Q: The starting design is a nanobody against a GIY-YIG nuclease superfamily protein.

Target: MLKRKKRTDRTHAIYVLHVGEQFYIGVTAKTQSTIQKSVEVRFNKHVYRANSESKSWALCEAIRTYGAEAVVVTIAAIVRGKEAAHKLEREMLRELQPVLNTDMRGC

Binder: QVQLVESGGGLVQAGGSLRLSCAASGISDSPLFDAWYRQDPGKQRALVARIFSSGGTFYDDSVKGRFTISRDNAKNTVHLQMNSLKPEDTAVYYCNAYYLSLKGNYWGQGTQVTVSS

This is the structural model for those sequences.
């Protein structure tokens, strides 16, 4: 069976990284056996980029300043379908205006 | 200790209406947002509706025009008005609140909604 490249009905999580008194909003599809594990993979990538790259992106600087162990990771939404998930992510960014979301990839 | 308690679920005929309520206790802060989720047997909970502290709302496409989320700040209560109910709306519904001050979600115990044809 041919593998489809687009999986529009897959469950997604919108997650929040709390760093100090600030927060960052991210989104991921369920890529692991659980949504929680999928978010953990995304968080680990954020930490890796913060510690391995010299970029001055707000999230990366926050993670470097506070340390990964001080970040509180939560799931703020569970949404079925890629388009619905990204629509909600955009609305959350607009409504909540997190300072750590600087329109940068990775961090 | 934060508690969320749902009420208003039950059995209703297709085309009917129900109003779900979720009262929060044990916290004086307003949530950053409230939500209603549904859970079908064997599936993960999925977002149905959300209301932000600003009053902005978000709805899953399957319920737009039929469901309305609202909040009564004086009673620290969020509501889901469910109109034009269909058998496919049958599920356990959970209320959810997210508090920035507590850096996390809180959930109710769930209330069953059953829509008969």
């Amino acid at each position: 069976m041919l593998k489809r490249k687009k999986r529009t009905d897959r469950t997604h999580a919108i997650y929040v990284l709390h760093v100090g008194e600030q927060f960052y909003i991210g989104v991921t599809a369920k890529t692991q056996s659980t949504i929680q594990k999928s978010v953990e993979v995304r968080f680990n990538k954020h930490v890796y980029r913060a510690n391995s790259e010299s970029k001055s992106w707000a999230l990366c600087e926050a993670i470097r300043t506070y340390g990964a162990e001080a970040v509180v990771v939560t799931i703020a939404a569970i949404v079925r379908g890629k388009e619905a998930a990204h629509k909600l992510e955009r609305e959350m960014l607009r409504e909540l205006q997190p300072v750590l979301n600087t329109d940068m990839r990775g961090c | 200790q934060v508690q969320l308690v749902e009420s208003g679920g039950g059995l209703v005929q297709a085309g009917g209406s129900l109003r779900l309520s979720c009262a929060a206790s044990g916290i004086s802060d307003s949530p950053l947002f409230d939500a209603w989720y549904r859970q079908d047997p064997g599936k993960q909970r999925a977002l149905v509706a959300r209301i932000f502290s600003s009053g902005g709302t978000f709805y899953d496409d399957s319920v737009k025009g039929r469901f309305t989320i609202s909040r009564d700040n004086a009673k620290n209560t969020v509501h889901l008005q469910m109109n034009s109910l269909k058998p496919e709306d049958t599920a356990v519904y959970y209320c959810n609140a997210y508090y920035l001050s507590l850096k996390g979600n809180y959930w109710g115990q769930g209330t069953q909604v059953t829509v008969s044809s």

How does it sit?

A: Every structure and outcome here is a prediction, with no measurement behind it. Numbering runs sequentially along each chain, not by an antibody scheme.

The binder's Leu32 and Phe33 (CDR1) and Phe52 (CDR2) gather around the target's helical Met92 and Leu96, with binder Phe58 further along the helix. Tyr98 (CDR3) lies across the target's strands, and framework Tyr37 and Leu47 hydrogen-bond to the backbone of target Ile78.

Q: Weaker or stronger: the binder with Phe58Tyr/Leu100Lys?

A: Stronger, as predicted by the models, so this mutant becomes the current lead. Tyr58 keeps the ring's packing against target Lys87, Leu88 and Glu91. In CDR3, Leu100 rests on target Phe23, whereas lysine can hydrogen-bond to the backbone of target Glu21. Binder Asp61 also gains a salt bridge to target Lys87. The added polar contacts may help, but neither substitution is tested alone.

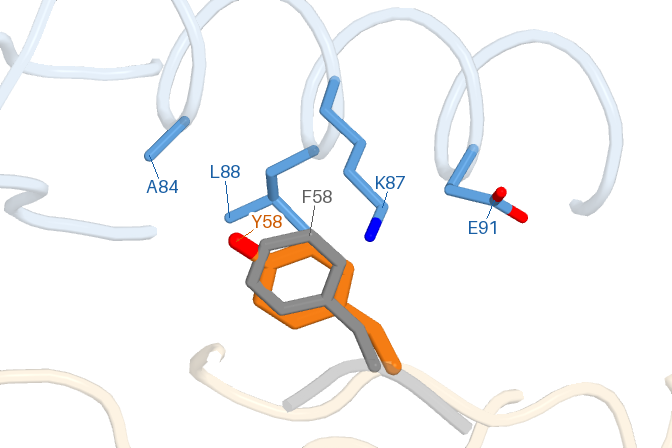
Phe58Tyr, with the old side chain gray, the new one orange, and target Lys87, Leu88 and Glu91 blue. These views use one predicted model apiece and draw its polar contacts as dashes; the text counts only contacts that most of the models share.

Q: Suppose someone swaps in Leu32Arg/Asn105Lys. Is that an upgrade?

A: No, a large predicted downgrade. In the lead, Leu32 touches target Phe23 and Leu96, and Asn105 in CDR3 hydrogen-bonds to the backbone of target Ile75. The mutant cannot be placed reliably. A charge may suit Leu32's greasy surroundings poorly.

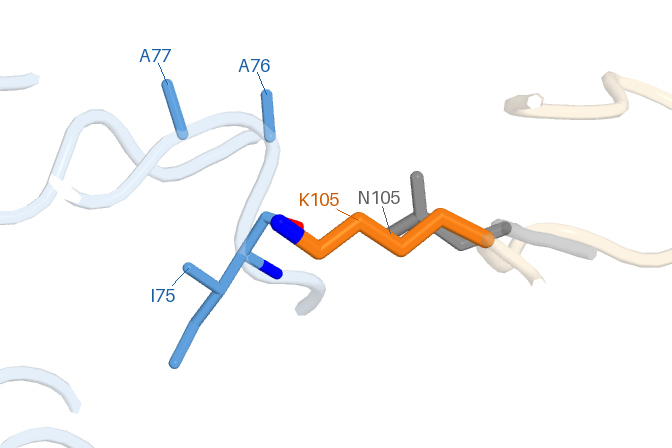
Asn105Lys beside target Ile75, Ala76 and Ala77.

Q: Should Asp34Met/Asn105Ser bind worse than the current lead?

A: No, it is expected to bind better, and both substitutions carry forward. Neither residue at CDR1 position 34 makes lasting target contact, and Ser105 only grazes target Ile75, giving up the hydrogen bond. Binder Tyr37 regains its hold on target Ile78, while the new Asp61 and Lys100 bonds disappear. These contacts do not readily explain the gain.

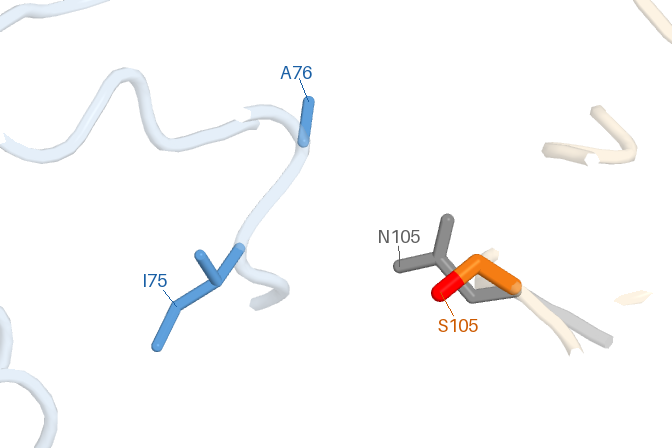
Asn105Ser beside target Ile75 and Ala76.

Q: Would Lys100Leu/Leu102Asp bind better or worse than the current lead?

A: Far worse, by prediction. Either side chain at 100 lies against target Phe23, and neither at 102 holds the target steadily. Binder Phe33 loses contact with target Leu96. Making CDR3 more negative near target Glu21 could hurt, though the contacts leave the cause open.

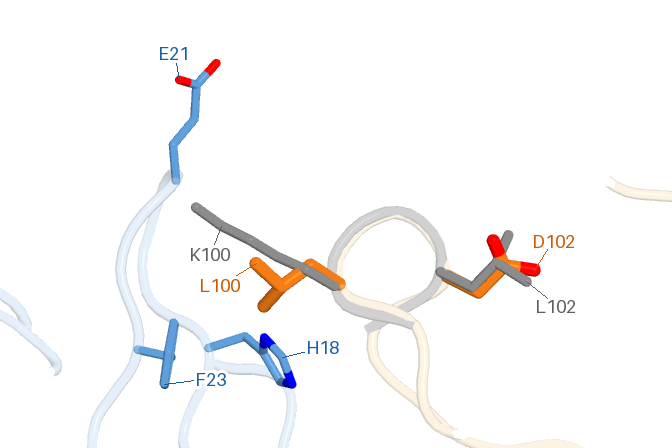
Lys100Leu/Leu102Asp with target His18, Glu21 and Phe23.

Q: Weaker or stronger with Arg50Thr/Ser54Gln?

A: Stronger in the prediction, making this the current lead. Both CDR2 positions surrender hydrogen bonds, Arg50 to the backbone of target Ala76 and Ser54 to target Glu95, and the framework loosens on target Ile78. In exchange, the backbone of binder Gly56 bonds to Glu95, Phe52 reaches target Glu91, and Leu32 regains target Phe23. Removing the long arginine perhaps lets the loop settle against the helix.

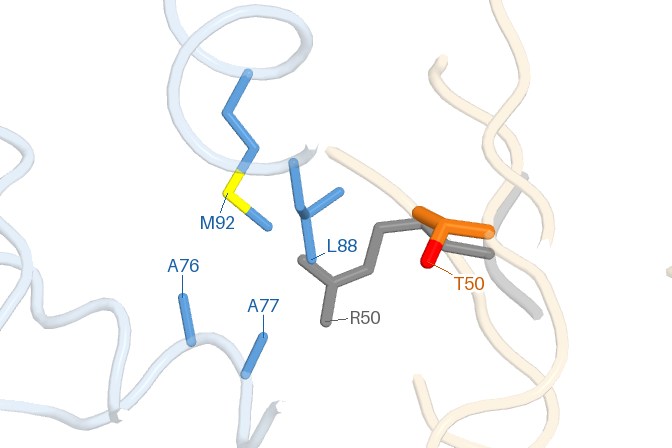
Arg50Thr with target Ala76, Leu88 and Met92.

Q: Would swapping in Tyr58Ser/Lys103His be an upgrade?

A: No, a modelled downgrade. The binder shifts. Position 58 leaves target Lys87 and Leu88 for Ala77 and the Ile78 backbone, while CDR3 position 103 leaves target His18 and Val72 for the backbone of Leu96 and Gln97. The original side chains may help keep the binder aligned.

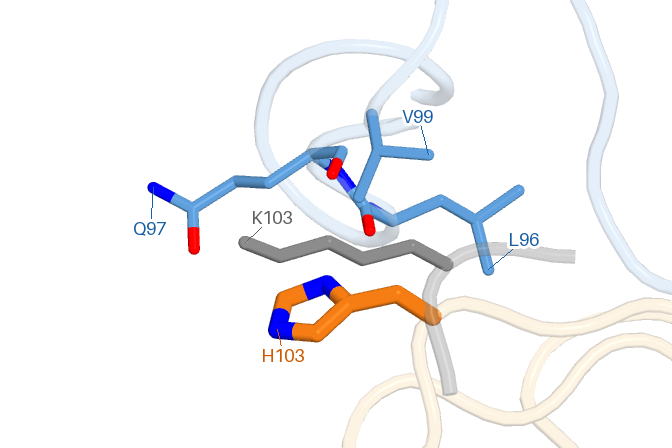
Lys103His near target Leu96, Gln97 and Val99, with the old binder laid onto the new pose.

Q: Should Leu32Glu/Asn96Val bind worse than the current lead?

A: Yes, it is predicted to be worse. The binder sits differently, with Glu32 against target Glu95 and Leu96 instead of Phe23 and Leu96. Binder position 96, in CDR3, goes from brushing target Ala76 to brushing His18. Like arginine, glutamate plausibly fits Leu32's hydrophobic site poorly.

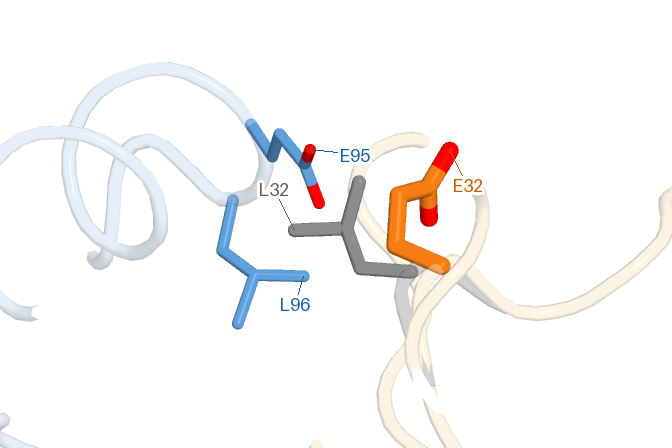
Leu32Glu near target Glu95 and Leu96, with the old binder laid onto the new pose.

Q: Would Gly56Gln/Tyr58Val bind better or worse?

A: Neither; predicted binding is about the same, and the lead stays. Gln56 leans on target Glu95 in place of glycine's backbone bond. Val58 keeps target Leu88 and trades Lys87 for Glu91. Elsewhere, contacts come and go. A ring at 58 seems dispensable, at least in this pairing.

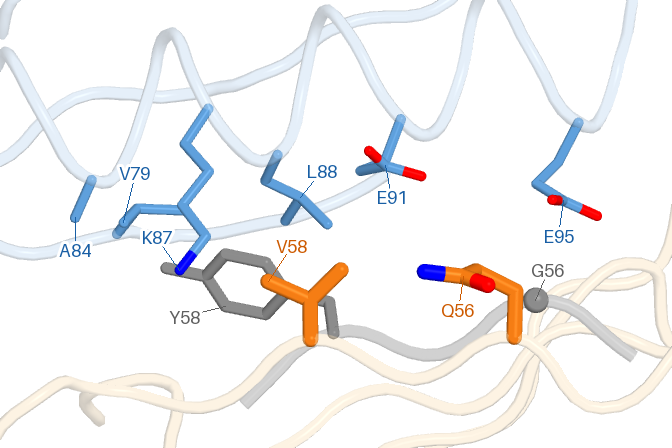
Gly56Gln/Tyr58Val with target Lys87, Leu88, Glu91 and Glu95.

Q: Weaker or stronger: Gln54Ile/Tyr58Ile?

A: Much weaker, by prediction, with no dependable pose. In the lead, Gln54 skims target Glu95 and Tyr58 covers target Lys87 and Leu88. Since valine is tolerated at 58, a greasy residue beside the glutamate may be the problem, but that is uncertain.

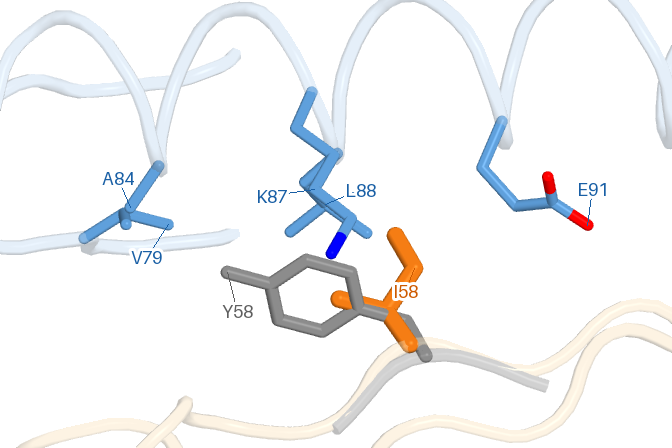
Tyr58Ile laid onto the earlier pose, near target Lys87, Leu88 and Glu91.

Q: Suppose Phe33Tyr/Phe52Tyr goes in. An upgrade?

A: No, a steep computed downgrade, with no trustworthy placement. Both phenylalanines press on target Met92 and Leu96, and Phe33 also meets target Ala76. Tyrosine adds only a hydroxyl, but burying one without a partner is costly, which may apply at either site.

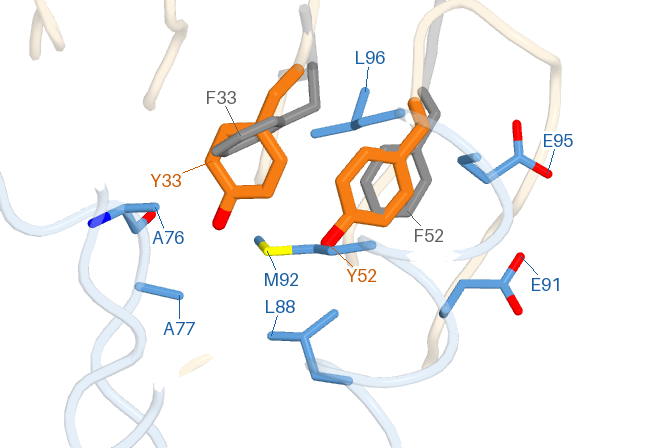
Phe33Tyr/Phe52Tyr laid onto the earlier pose, near target Ala76, Met92 and Leu96.

Q: Should Phe52Arg/Lys103Tyr bind worse than the current lead?

A: Yes, far worse in the prediction, which finds no convincing arrangement. Phe52 normally spans target Glu91, Met92, Glu95 and Leu96, and Lys103 lies along target His18 and Val72. Arginine could pair with the glutamates, but probably covers the hydrophobic residues poorly.

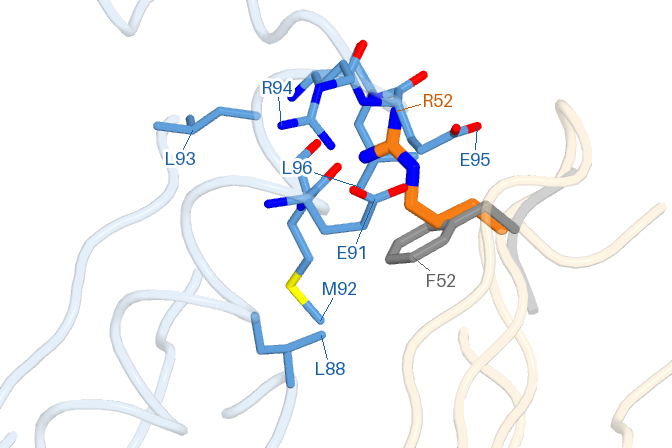
Phe52Arg laid onto the earlier pose, near target Glu91, Met92, Glu95 and Leu96.

Q: Would Tyr58Leu/Tyr98Leu bind better or worse?

A: Far worse as modelled, and its position is uncertain. Tyr98 covers target Val16, His18, Thr74 and Ala76, hydrogen-bonding to His18 and Thr74. Leucine's side chain cannot make those bonds, a likely cost, although Tyr58's ring leaves the target helix too.

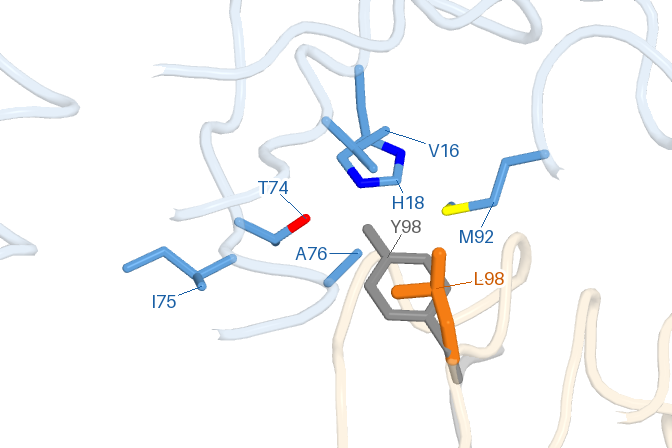
Tyr98Leu with target Val16, His18, Thr74 and Ala76.

Q: Weaker or stronger with Phe52Arg/Gly104Leu?

A: Much weaker is the prediction, again without a reliable pose. Gly104 in CDR3 just brushes target Thr74, and leucine might crowd it. Both arginine mutants fare badly with different partners, which suggests that Phe52's packing on the helix matters.

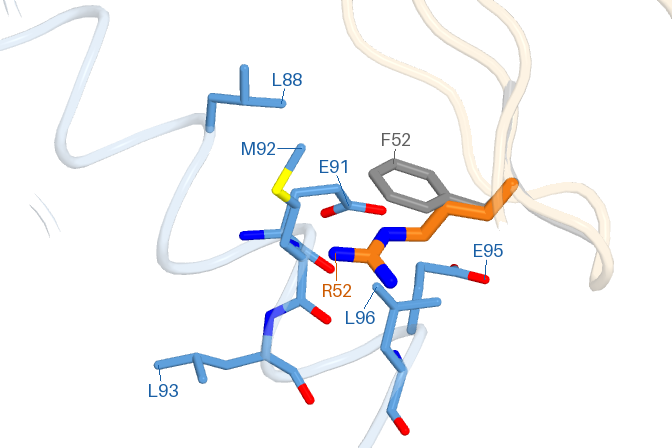
Phe52Arg laid onto the earlier pose, near target Leu88, Met92 and Leu96.

Q: Is Phe52Ala/Lys103Asn an upgrade?

A: No, a large predicted downgrade, with no settled placement. Alanine removes the ring over target Met92 and Leu96, and asparagine shortens the chain along target His18 and Val72. No charge is introduced, so lost packing may be enough to explain it.

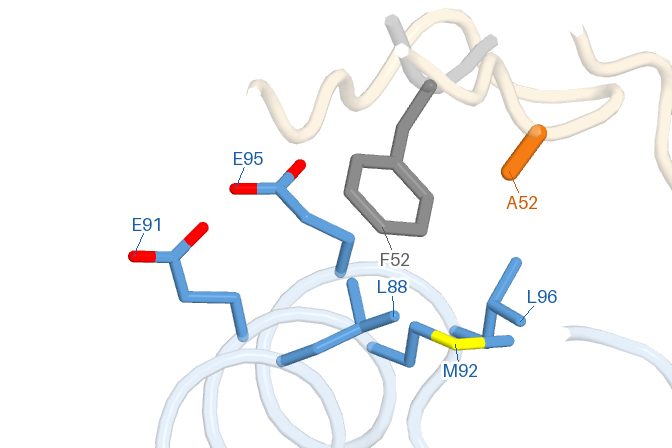
Phe52Ala with target Glu91, Met92, Glu95 and Leu96.

Q: Should Gly55Ser/Ser105Gly bind worse than the current lead?

A: Yes, it is expected to be far worse. Position 55 loses its light touch on target Glu95, as does 105 on target Ile75. The binder shifts, breaking the bonds from Tyr37 to target Ile78 and from Gly56 to Glu95. Glycine permits unusual backbone shapes, so removing it from CDR2 or adding it to CDR3 may reshape a loop.

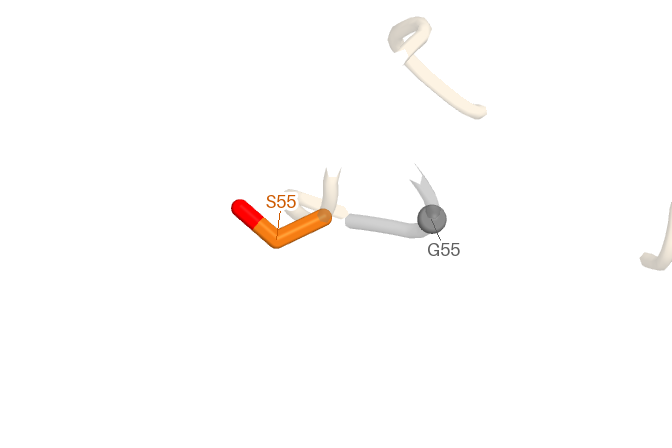
Gly55Ser, with the old binder laid onto the new pose and no target residue close enough to draw.

Q: Would Tyr58Asp/Tyr98Leu bind better or worse?

A: Far worse, as computed. Asp58 forms a salt bridge with target Lys87 and still touches Leu88. Leu98 keeps target Thr74 and Ala76 but loses Val16, His18 and the tyrosine's hydrogen bonds. Binder Gly56 also releases target Glu95. The salt bridge apparently cannot compensate, and both Tyr98Leu mutants point to that tyrosine's importance.

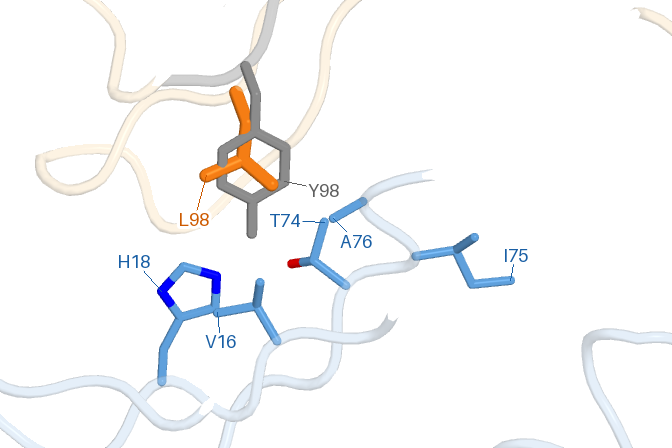
Tyr98Leu beside target Val16, His18, Thr74 and Ala76.

Q: Which design comes out best overall?

A: The one carrying Asp34Met/Arg50Thr/Ser54Gln/Phe58Tyr/Leu100Lys/Asn105Ser, predicted to bind far better than the start.

Its sequence: QVQLVESGGGLVQAGGSLRLSCAASGISDSPLFMAWYRQDPGKQRALVATIFSQGGTYYDDSVKGRFTISRDNAKNTVHLQMNSLKPEDTAVYYCNAYYKSLKGSYWGQGTQVTVSS

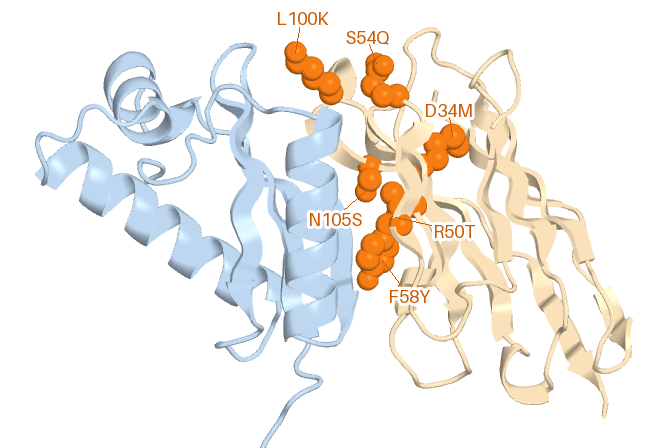
The whole final complex, with the target pale blue, the binder pale orange and side chains that differ from the start as orange spheres.

Q: What does this target want from a binder?

A: The predictions favor hydrophobic cover around target Met92 and Leu96, supplied by binder Leu32, Phe33 and Phe52, and a tyrosine at 98 that both packs and hydrogen-bonds on the target's strands. Around that core, they favor tyrosine or possibly valine at 58, lysines at 100 and 103, threonine at 50 paired with glutamine at 54, and loops that let Tyr37 and Gly56 bond to target Ile78 and Glu95.

They disfavor charge at binder position 32, replacing the core aromatics, and removing Gly55 while adding glycine at 105, and they do not always reward an extra polar contact. Because the substitutions come in pairs, each single-position preference remains an inference.